# Side Chains at the Interface of a Nanobody and a YHS Domain-Containing Protein

The target is a YHS domain-containing protein.

Target sequence: MKILSILSPLKTLALLAAFSFSSLSFAGVEVQTDENNVTLAGYDAVAYFTENAPVEGDSNISTVHNGAIYHFSSVANRDTFNANPEKYAPQFGGYCAYGTSLGKKFAVNGKAFELIDGKLYVQKSEVVQEVWSENTQANLAAANANWPKIKGIAADKL

Starting nanobody, numbered sequentially rather than by an antibody scheme: QVQLQESGGGLVQAGGSLRLSCAASGSISSIDFMGWYRQAPGKQRELVAVIYKKFTEYADSVKGRFTISRDNAKNTVYLQMDSLRPEDTAVYYCNADSGRPRYEEYWGQGTQVTVSS

Predicted complex (target, then binder):
Amino acid sequence: MKILSILSPLKTLALLAAFSFSSLSFAGVEVQTDENNVTLAGYDAVAYFTENAPVEGDSNISTVHNGAIYHFSSVANRDTFNANPEKYAPQFGGYCAYGTSLGKKFAVNGKAFELIDGKLYVQKSEVVQEVWSENTQANLAAANANWPKIKGIAADKL
Amino acid sequence: QVQLQESGGGLVQAGGSLRLSCAASGSISSIDFMGWYRQAPGKQRELVAVIYKKFTEYADSVKGRFTISRDNAKNTVYLQMDSLRPEDTAVYYCNADSGRPRYEEYWGQGTQVTVSS
Repeated sequence: MKILSILSPLKTLALLAAFSFSSLSFAGVEVQTDENNVTLAGYDAVAYFTENAPVEGDSNISTVHNGAIYHFSSVANRDTFNANPEKYAPQFGGYCAYGTSLGKKFAVNGKAFELIDGKLYVQKSEVVQEVWSENTQANLAAANANWPKIKGIAADKL
Repeated sequence: QVQLQESGGGLVQAGGSLRLSCAASGSISSIDFMGWYRQAPGKQRELVAVIYKKFTEYADSVKGRFTISRDNAKNTVYLQMDSLRPEDTAVYYCNADSGRPRYEEYWGQGTQVTVSS
């Protein structure tokens, strides 16, 4: 006596539907950019990790990721970014992390940053970084809760 | 461009009070945070207080003595300074910033506060 289990095509189709929820990132909404579509105020996204310091990029050494222009201080850093953009791209689309904890989207000066658990967080300014640091874990929890709700909303609507 | 104009500085006895004002003019619709910094002779400039909408934050050295407030209709930020001490003696600077579309920062010319013992 043989028990035959036949997988229906409909169950396979449901599995494929779960694959299709990809979010689209748009420059100026889900990713912070200036009037020239440059993110991070033109600072090198890789240098935060490799040098633990803000380093201004060169506009002649760039790449596009999720519609935003990233500047790099070296070709090597650009190549490093291109090999794994999600590792080096800032959290919250490169908007101010403290601003995200308030449900707002602010551009950043490129100088104020923190690496937490291998992730890049940037702040509007050094004074905002000081405010953030007074309650880092609470602010991070609030920012993580808010980001999914605001990521698709333009900054001027928040 | 945003212009910031401080007023209200002066000489006051220890334990006294002063109220600083900072009026913003120009392209003011883009301003996000406003605040006050101070610089004593031979020291670095330090944050005193910052305000954004109803959110406020203060340096530890002034908590409970200073109060920042903002009148959006007048585009003016205030610093009420109570229980003044000689160590509050400094030039006080108004600051404002903008983040749309990019980060911009603006400073006033400063106003002197002198607290005598």

All structures and binding effects here are computed, and only experiments could confirm them.

## CDR2: position 52

Bearing the Tyr52Phe mutation, the binder is predicted to bind less strongly than the starting design. Its Tyr52 rests against the target's Leu102, Lys104 and Phe106, whereas phenylalanine reaches only the last two. In CDR3, the backbones of Gly99 and Pro101 also lose their hydrogen bonds to the target's Ala107 and Gln32. The tyrosine hydroxyl may therefore help seat the whole binder.

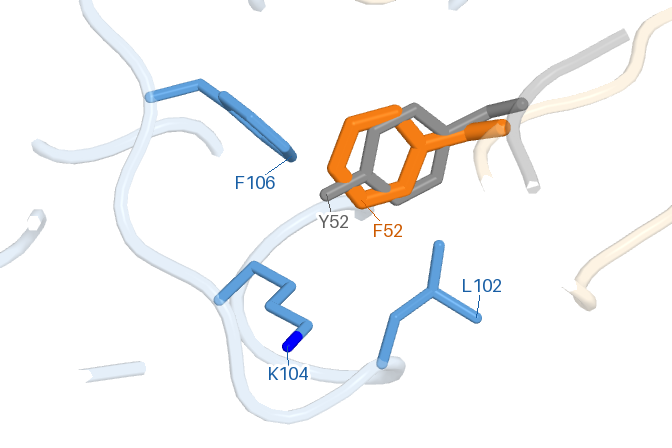
Tyr52Phe, with the old side chain in gray, the new one in orange, and the target's Leu102, Lys104 and Phe106 in blue. Here and below, any dashes link polar atoms that lie close in one sampled model; the description keeps to bonds found in a majority of the models.

The expectation for Tyr52Trp is that it weakens binding greatly. The binder no longer has a reliable position on the target. Tryptophan keeps an aromatic surface, but its double ring may be too bulky for the spot tyrosine occupies.

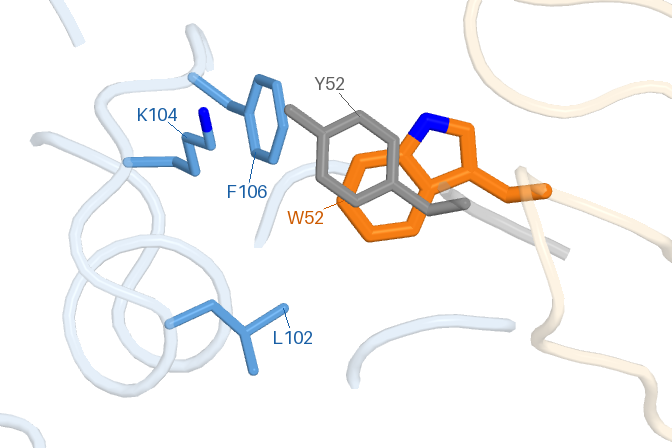
Tyr52Trp beside the target's Leu102, Lys104 and Phe106.

The Tyr52His candidate is modelled to associate with the target far less readily than the starting design, and its placement is also uncertain. Smaller and more polar, histidine probably covers the target's Leu102 and Phe106 poorly. An aromatic ring alone seems insufficient here, and the binder keeps Tyr52.

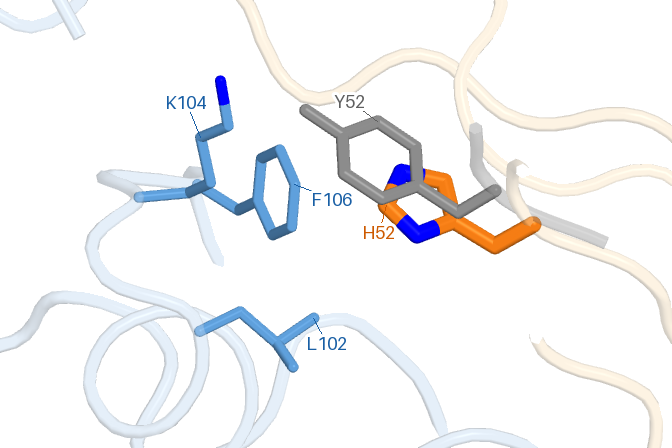
Tyr52His beside the target's Leu102, Lys104 and Phe106.

## CDR3 and the surface around the target's Lys124

The Asp97Trp/Pro101Leu candidate's predicted affinity decreases. Originally, the binder's Asp97 forms a salt bridge with the target's Lys124, while Pro101 lies against the target's Asp34 and bonds to its Gln32. The candidate docks differently, with Trp97 against the target's Tyr98 and Leu101 lacking a steady partner. Either the lost charge pair or the loss of proline's rigidity could be responsible.

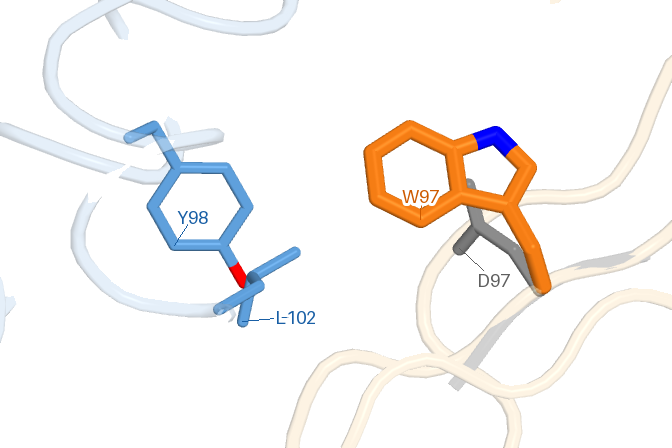
Asp97Trp near the target's Tyr98 and Leu102, with the old binder laid onto the new pose.

After Asp97Ser/Ser98Gln, computed affinity is much lower, and no dependable arrangement of the complex emerges. The binder's Ser98 only grazes the target's Lys124, so the Asp97 salt bridge, which neutral serine cannot make, is the more obvious loss. The larger glutamine may contribute as well.

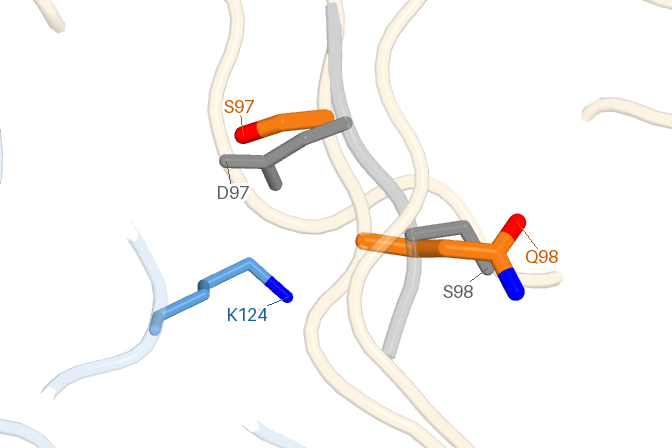
Asp97Ser/Ser98Gln near the target's Lys124, with the candidate laid onto the earlier design's pose.

Relative to the starting design, Tyr103Asp is predicted to be highly detrimental to binding. The binder's Tyr103 spreads across the target's Val108, Asn109, Lys124 and Ser125, and with aspartate the binder cannot be placed with confidence. A short, charged side chain presumably cannot replace that broad ring, and it is costly to bury away from water.

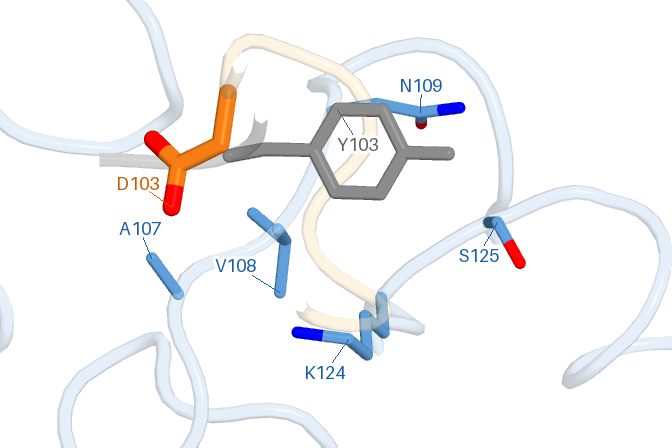
Tyr103Asp laid onto the earlier design's pose, among the target's Ala107, Val108, Asn109, Lys124 and Ser125.

With Phe33Leu/Ser98Tyr, the binder is expected to hold the target less strongly. Phe33, in CDR1, sits against the target's Phe106 and Lys124. The candidate shifts to another orientation, where Leu33 merely brushes the target's Val127 and the new tyrosine makes no lasting contact. The flat ring at position 33 may support the original fit, though the two mutations cannot be judged separately.

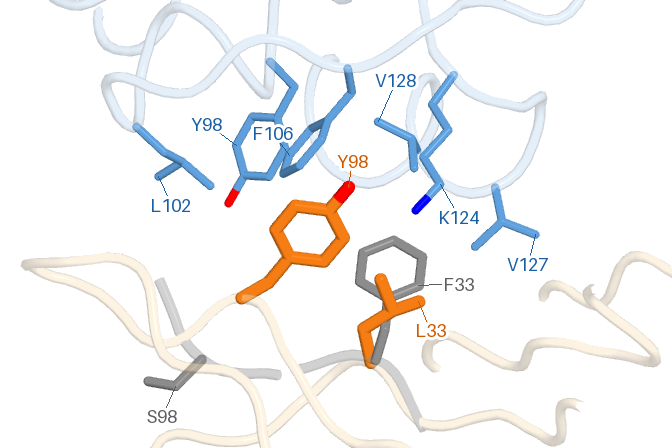
Phe33Leu/Ser98Tyr with the target's Tyr98, Leu102, Phe106, Lys124, Val127 and Val128, the old binder laid onto the new pose.

The prediction for Ser98Asp alone is that it weakens binding sharply, leaving no convincing bound arrangement. Serine's faint contact with the target's Lys124 does not explain so large an effect. An acid near a lysine might seem attractive, but the binder's Asp32 and Asp97 already pair with that lysine, and another negative charge may crowd them.

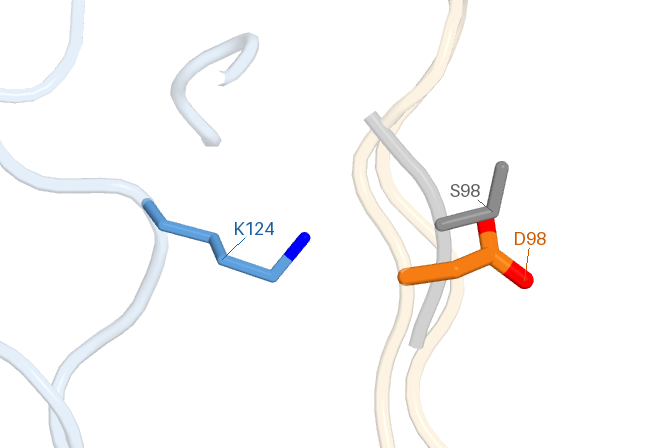
Ser98Asp beside the target's Lys124.

The Val50Ile/Tyr103Asn candidate is computed to associate less readily than the starting design, still the best design so far. In CDR2, Ile50 presses against the target's Val131, which valine scarcely reaches. Asn103 trades tyrosine's broad coverage for contact with the target's Ala107 and Val108 and hydrogen bonds to the backbone of its Ala107 and Lys124.

Elsewhere, the binder gains a salt bridge from Arg45 to the target's Glu130 and hydrogen bonds to the target's Ser125. However, its Leu47 and Phe55 leave the target's Val127 and Val131. The new polar links apparently do not repay the lost nonpolar contact.

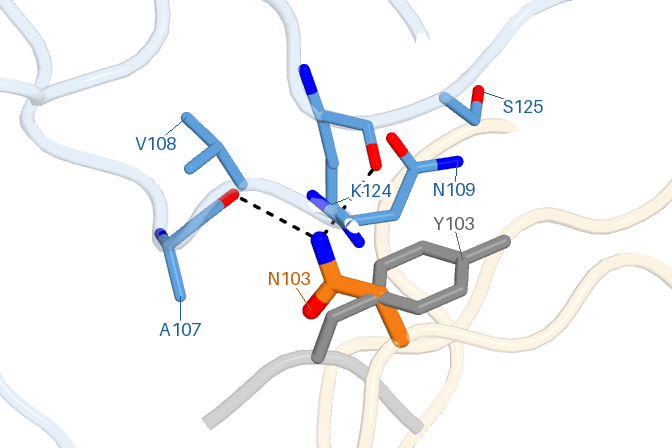
Tyr103Asn among the target's Ala107, Val108, Asn109, Lys124 and Ser125.

## Charged positions across the three loops

The Lys53Glu/Glu57Lys candidate's predicted affinity increases greatly. In the starting design, both CDR2 residues face their own charge: Lys53 lies near the target's Lys104, and Glu57 near the target's Glu134. After the swap, Glu53 forms a salt bridge with Lys104 and Lys57 with Glu134. Turning repulsion into attraction plausibly explains the gain, although each mutation's share is unknown. This becomes the best design so far, and both mutations carry forward.

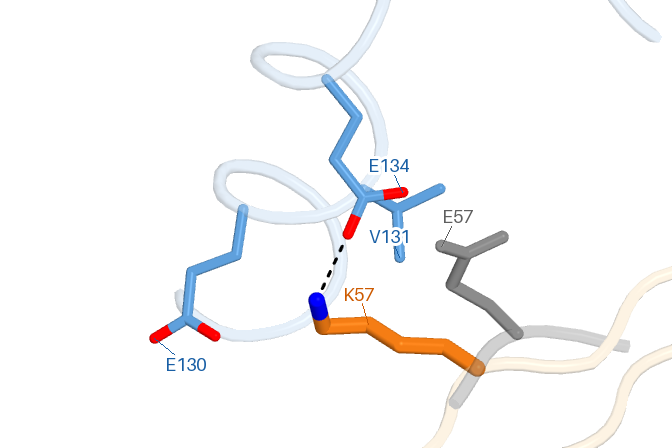
Glu57Lys beside the target's Glu130, Val131 and Glu134.

After Asp97Val is added to that design, modelled affinity is far lower, with no trustworthy docking position. Valine is close to aspartate in size but cannot form its salt bridge with the target's Lys124. This mutation isolates position 97, and it supports the inference that the missing charge also hurts the earlier candidates that replace Asp97.

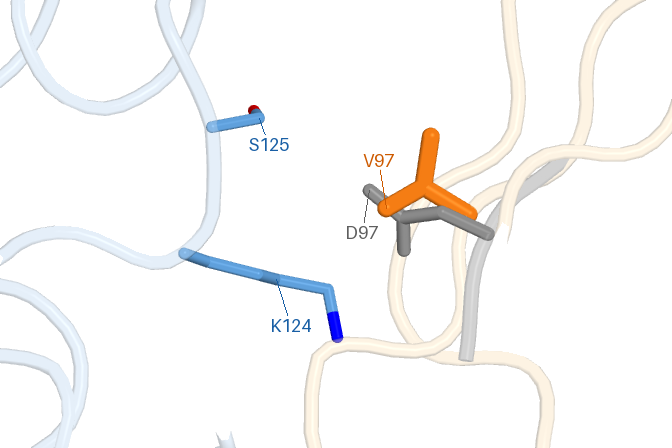
Asp97Val near the target's Lys124 and Ser125, with the candidate laid onto the earlier design's pose.

Compared with the best design so far, Asp32Leu/Tyr52Met is expected to be very harmful to binding, and the binder's placement becomes unreliable. Asp32, in CDR1, touches the target's Phe106 and forms a salt bridge with its Lys124, while Tyr52 covers the target's Leu102 and Phe106. Leucine removes the charge, and methionine replaces a rigid ring with a flexible chain. Either change could account for the drop.

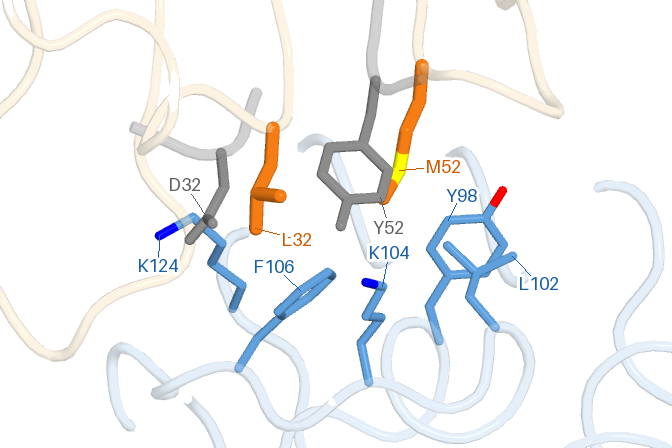
Asp32Leu/Tyr52Met with the target's Tyr98, Leu102, Lys104, Phe106 and Lys124.

## CDR2 against the target's helices

Carrying Phe55Ile, the binder is predicted to bind more strongly than the best design so far. Its Phe55 leans on the target's Val131, whereas Ile55 settles against the target's Tyr98 and Leu102 on another helix. The binder's Val50 also gains contact with the target's Val127, and Lys57 with the target's Glu130 and Val131. A smaller, branched hydrophobic side chain may let CDR2 sit more snugly. Ile55 is carried forward with Glu53 and Lys57.

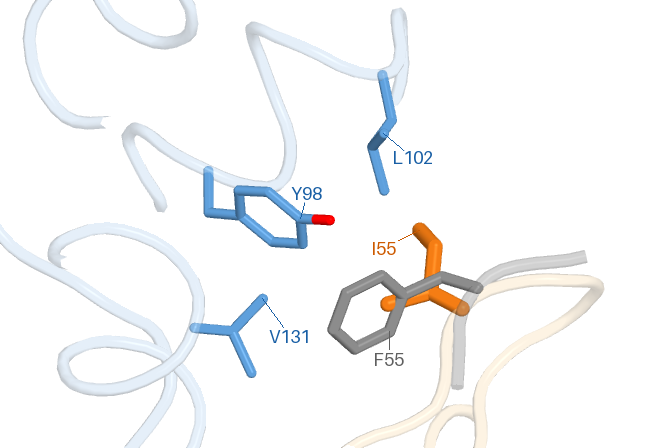
Phe55Ile among the target's Tyr98, Leu102 and Val131.

## CDR3 against the target's loops

The computed estimate for Tyr103Arg is that it weakens binding greatly. Arginine lies along the target's Ala107, Val108 and Asn109 and bonds to the backbone of its Lys124, but gives up tyrosine's close fit against Lys124 and Ser125. The binder's Ser98 loses the backbone hydrogen bond it now makes to that lysine, and Pro101 leaves the target's Asp34. As with asparagine, a new hydrogen bond seems a poor exchange for the ring, so Tyr103 stays.

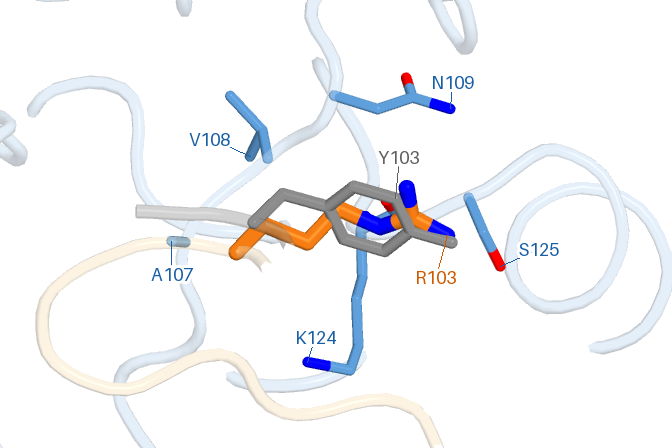
Tyr103Arg among the target's Ala107, Val108, Asn109, Lys124 and Ser125.

The Ser98Thr candidate is predicted to associate about as readily as the best design so far. Both residues bond to the target's Lys124 through their backbone, so the extra methyl group appears to be tolerated without adding anything. The binder keeps serine.

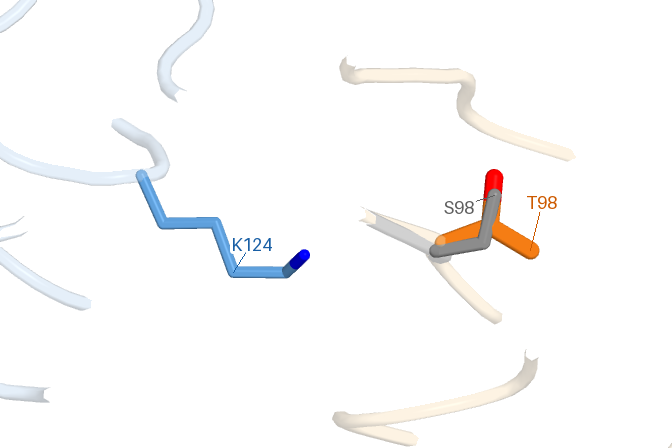
Ser98Thr beside the target's Lys124.

## The whole interface

The best design overall is Lys53Glu/Phe55Ile/Glu57Lys, predicted to bind far more strongly than the starting nanobody.

Final sequence: QVQLQESGGGLVQAGGSLRLSCAASGSISSIDFMGWYRQAPGKQRELVAVIYEKITKYADSVKGRFTISRDNAKNTVYLQMDSLRPEDTAVYYCNADSGRPRYEEYWGQGTQVTVSS

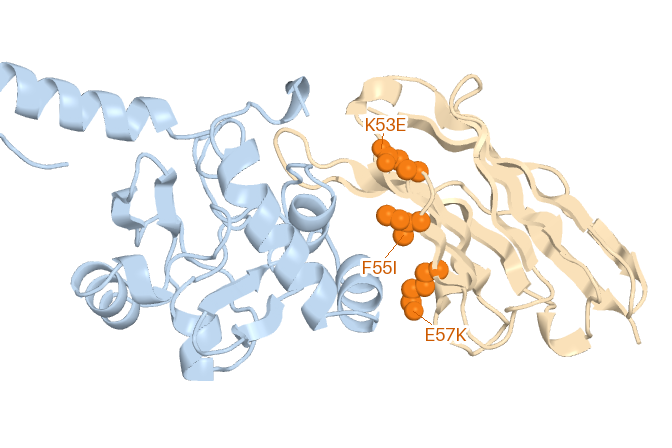
The final complex, with the target in pale blue, the binder in pale orange, and the Lys53Glu/Phe55Ile/Glu57Lys side chains as orange spheres.

The predictions favor a binder that surrounds the target's Lys124 with acids at positions 32 and 97 and with the rings of Phe33 and Tyr103. They also favor tyrosine at position 52, against the target's Leu102 and Phe106, and a small, neutral residue at position 98. Along CDR3, the favored design retains backbone hydrogen bonds from Gly99 and Pro101 and a salt bridge from Arg102 to the target's Glu35.

Against the target's helices, the predictions favor aliphatic side chains: isoleucine at binder position 55, alongside Leu47 and Val50. They also prefer glutamate at position 53 together with lysine at 57, although of that pair's salt bridges only the one from Lys57 to the target's Glu134 appears in the final model.

They argue against leaving like charges face to face, removing the acids that meet the target's Lys124, adding another acid at binder position 98, and replacing the binder's Tyr52 or Tyr103, even when the substitute offers a similar ring or a new hydrogen bond.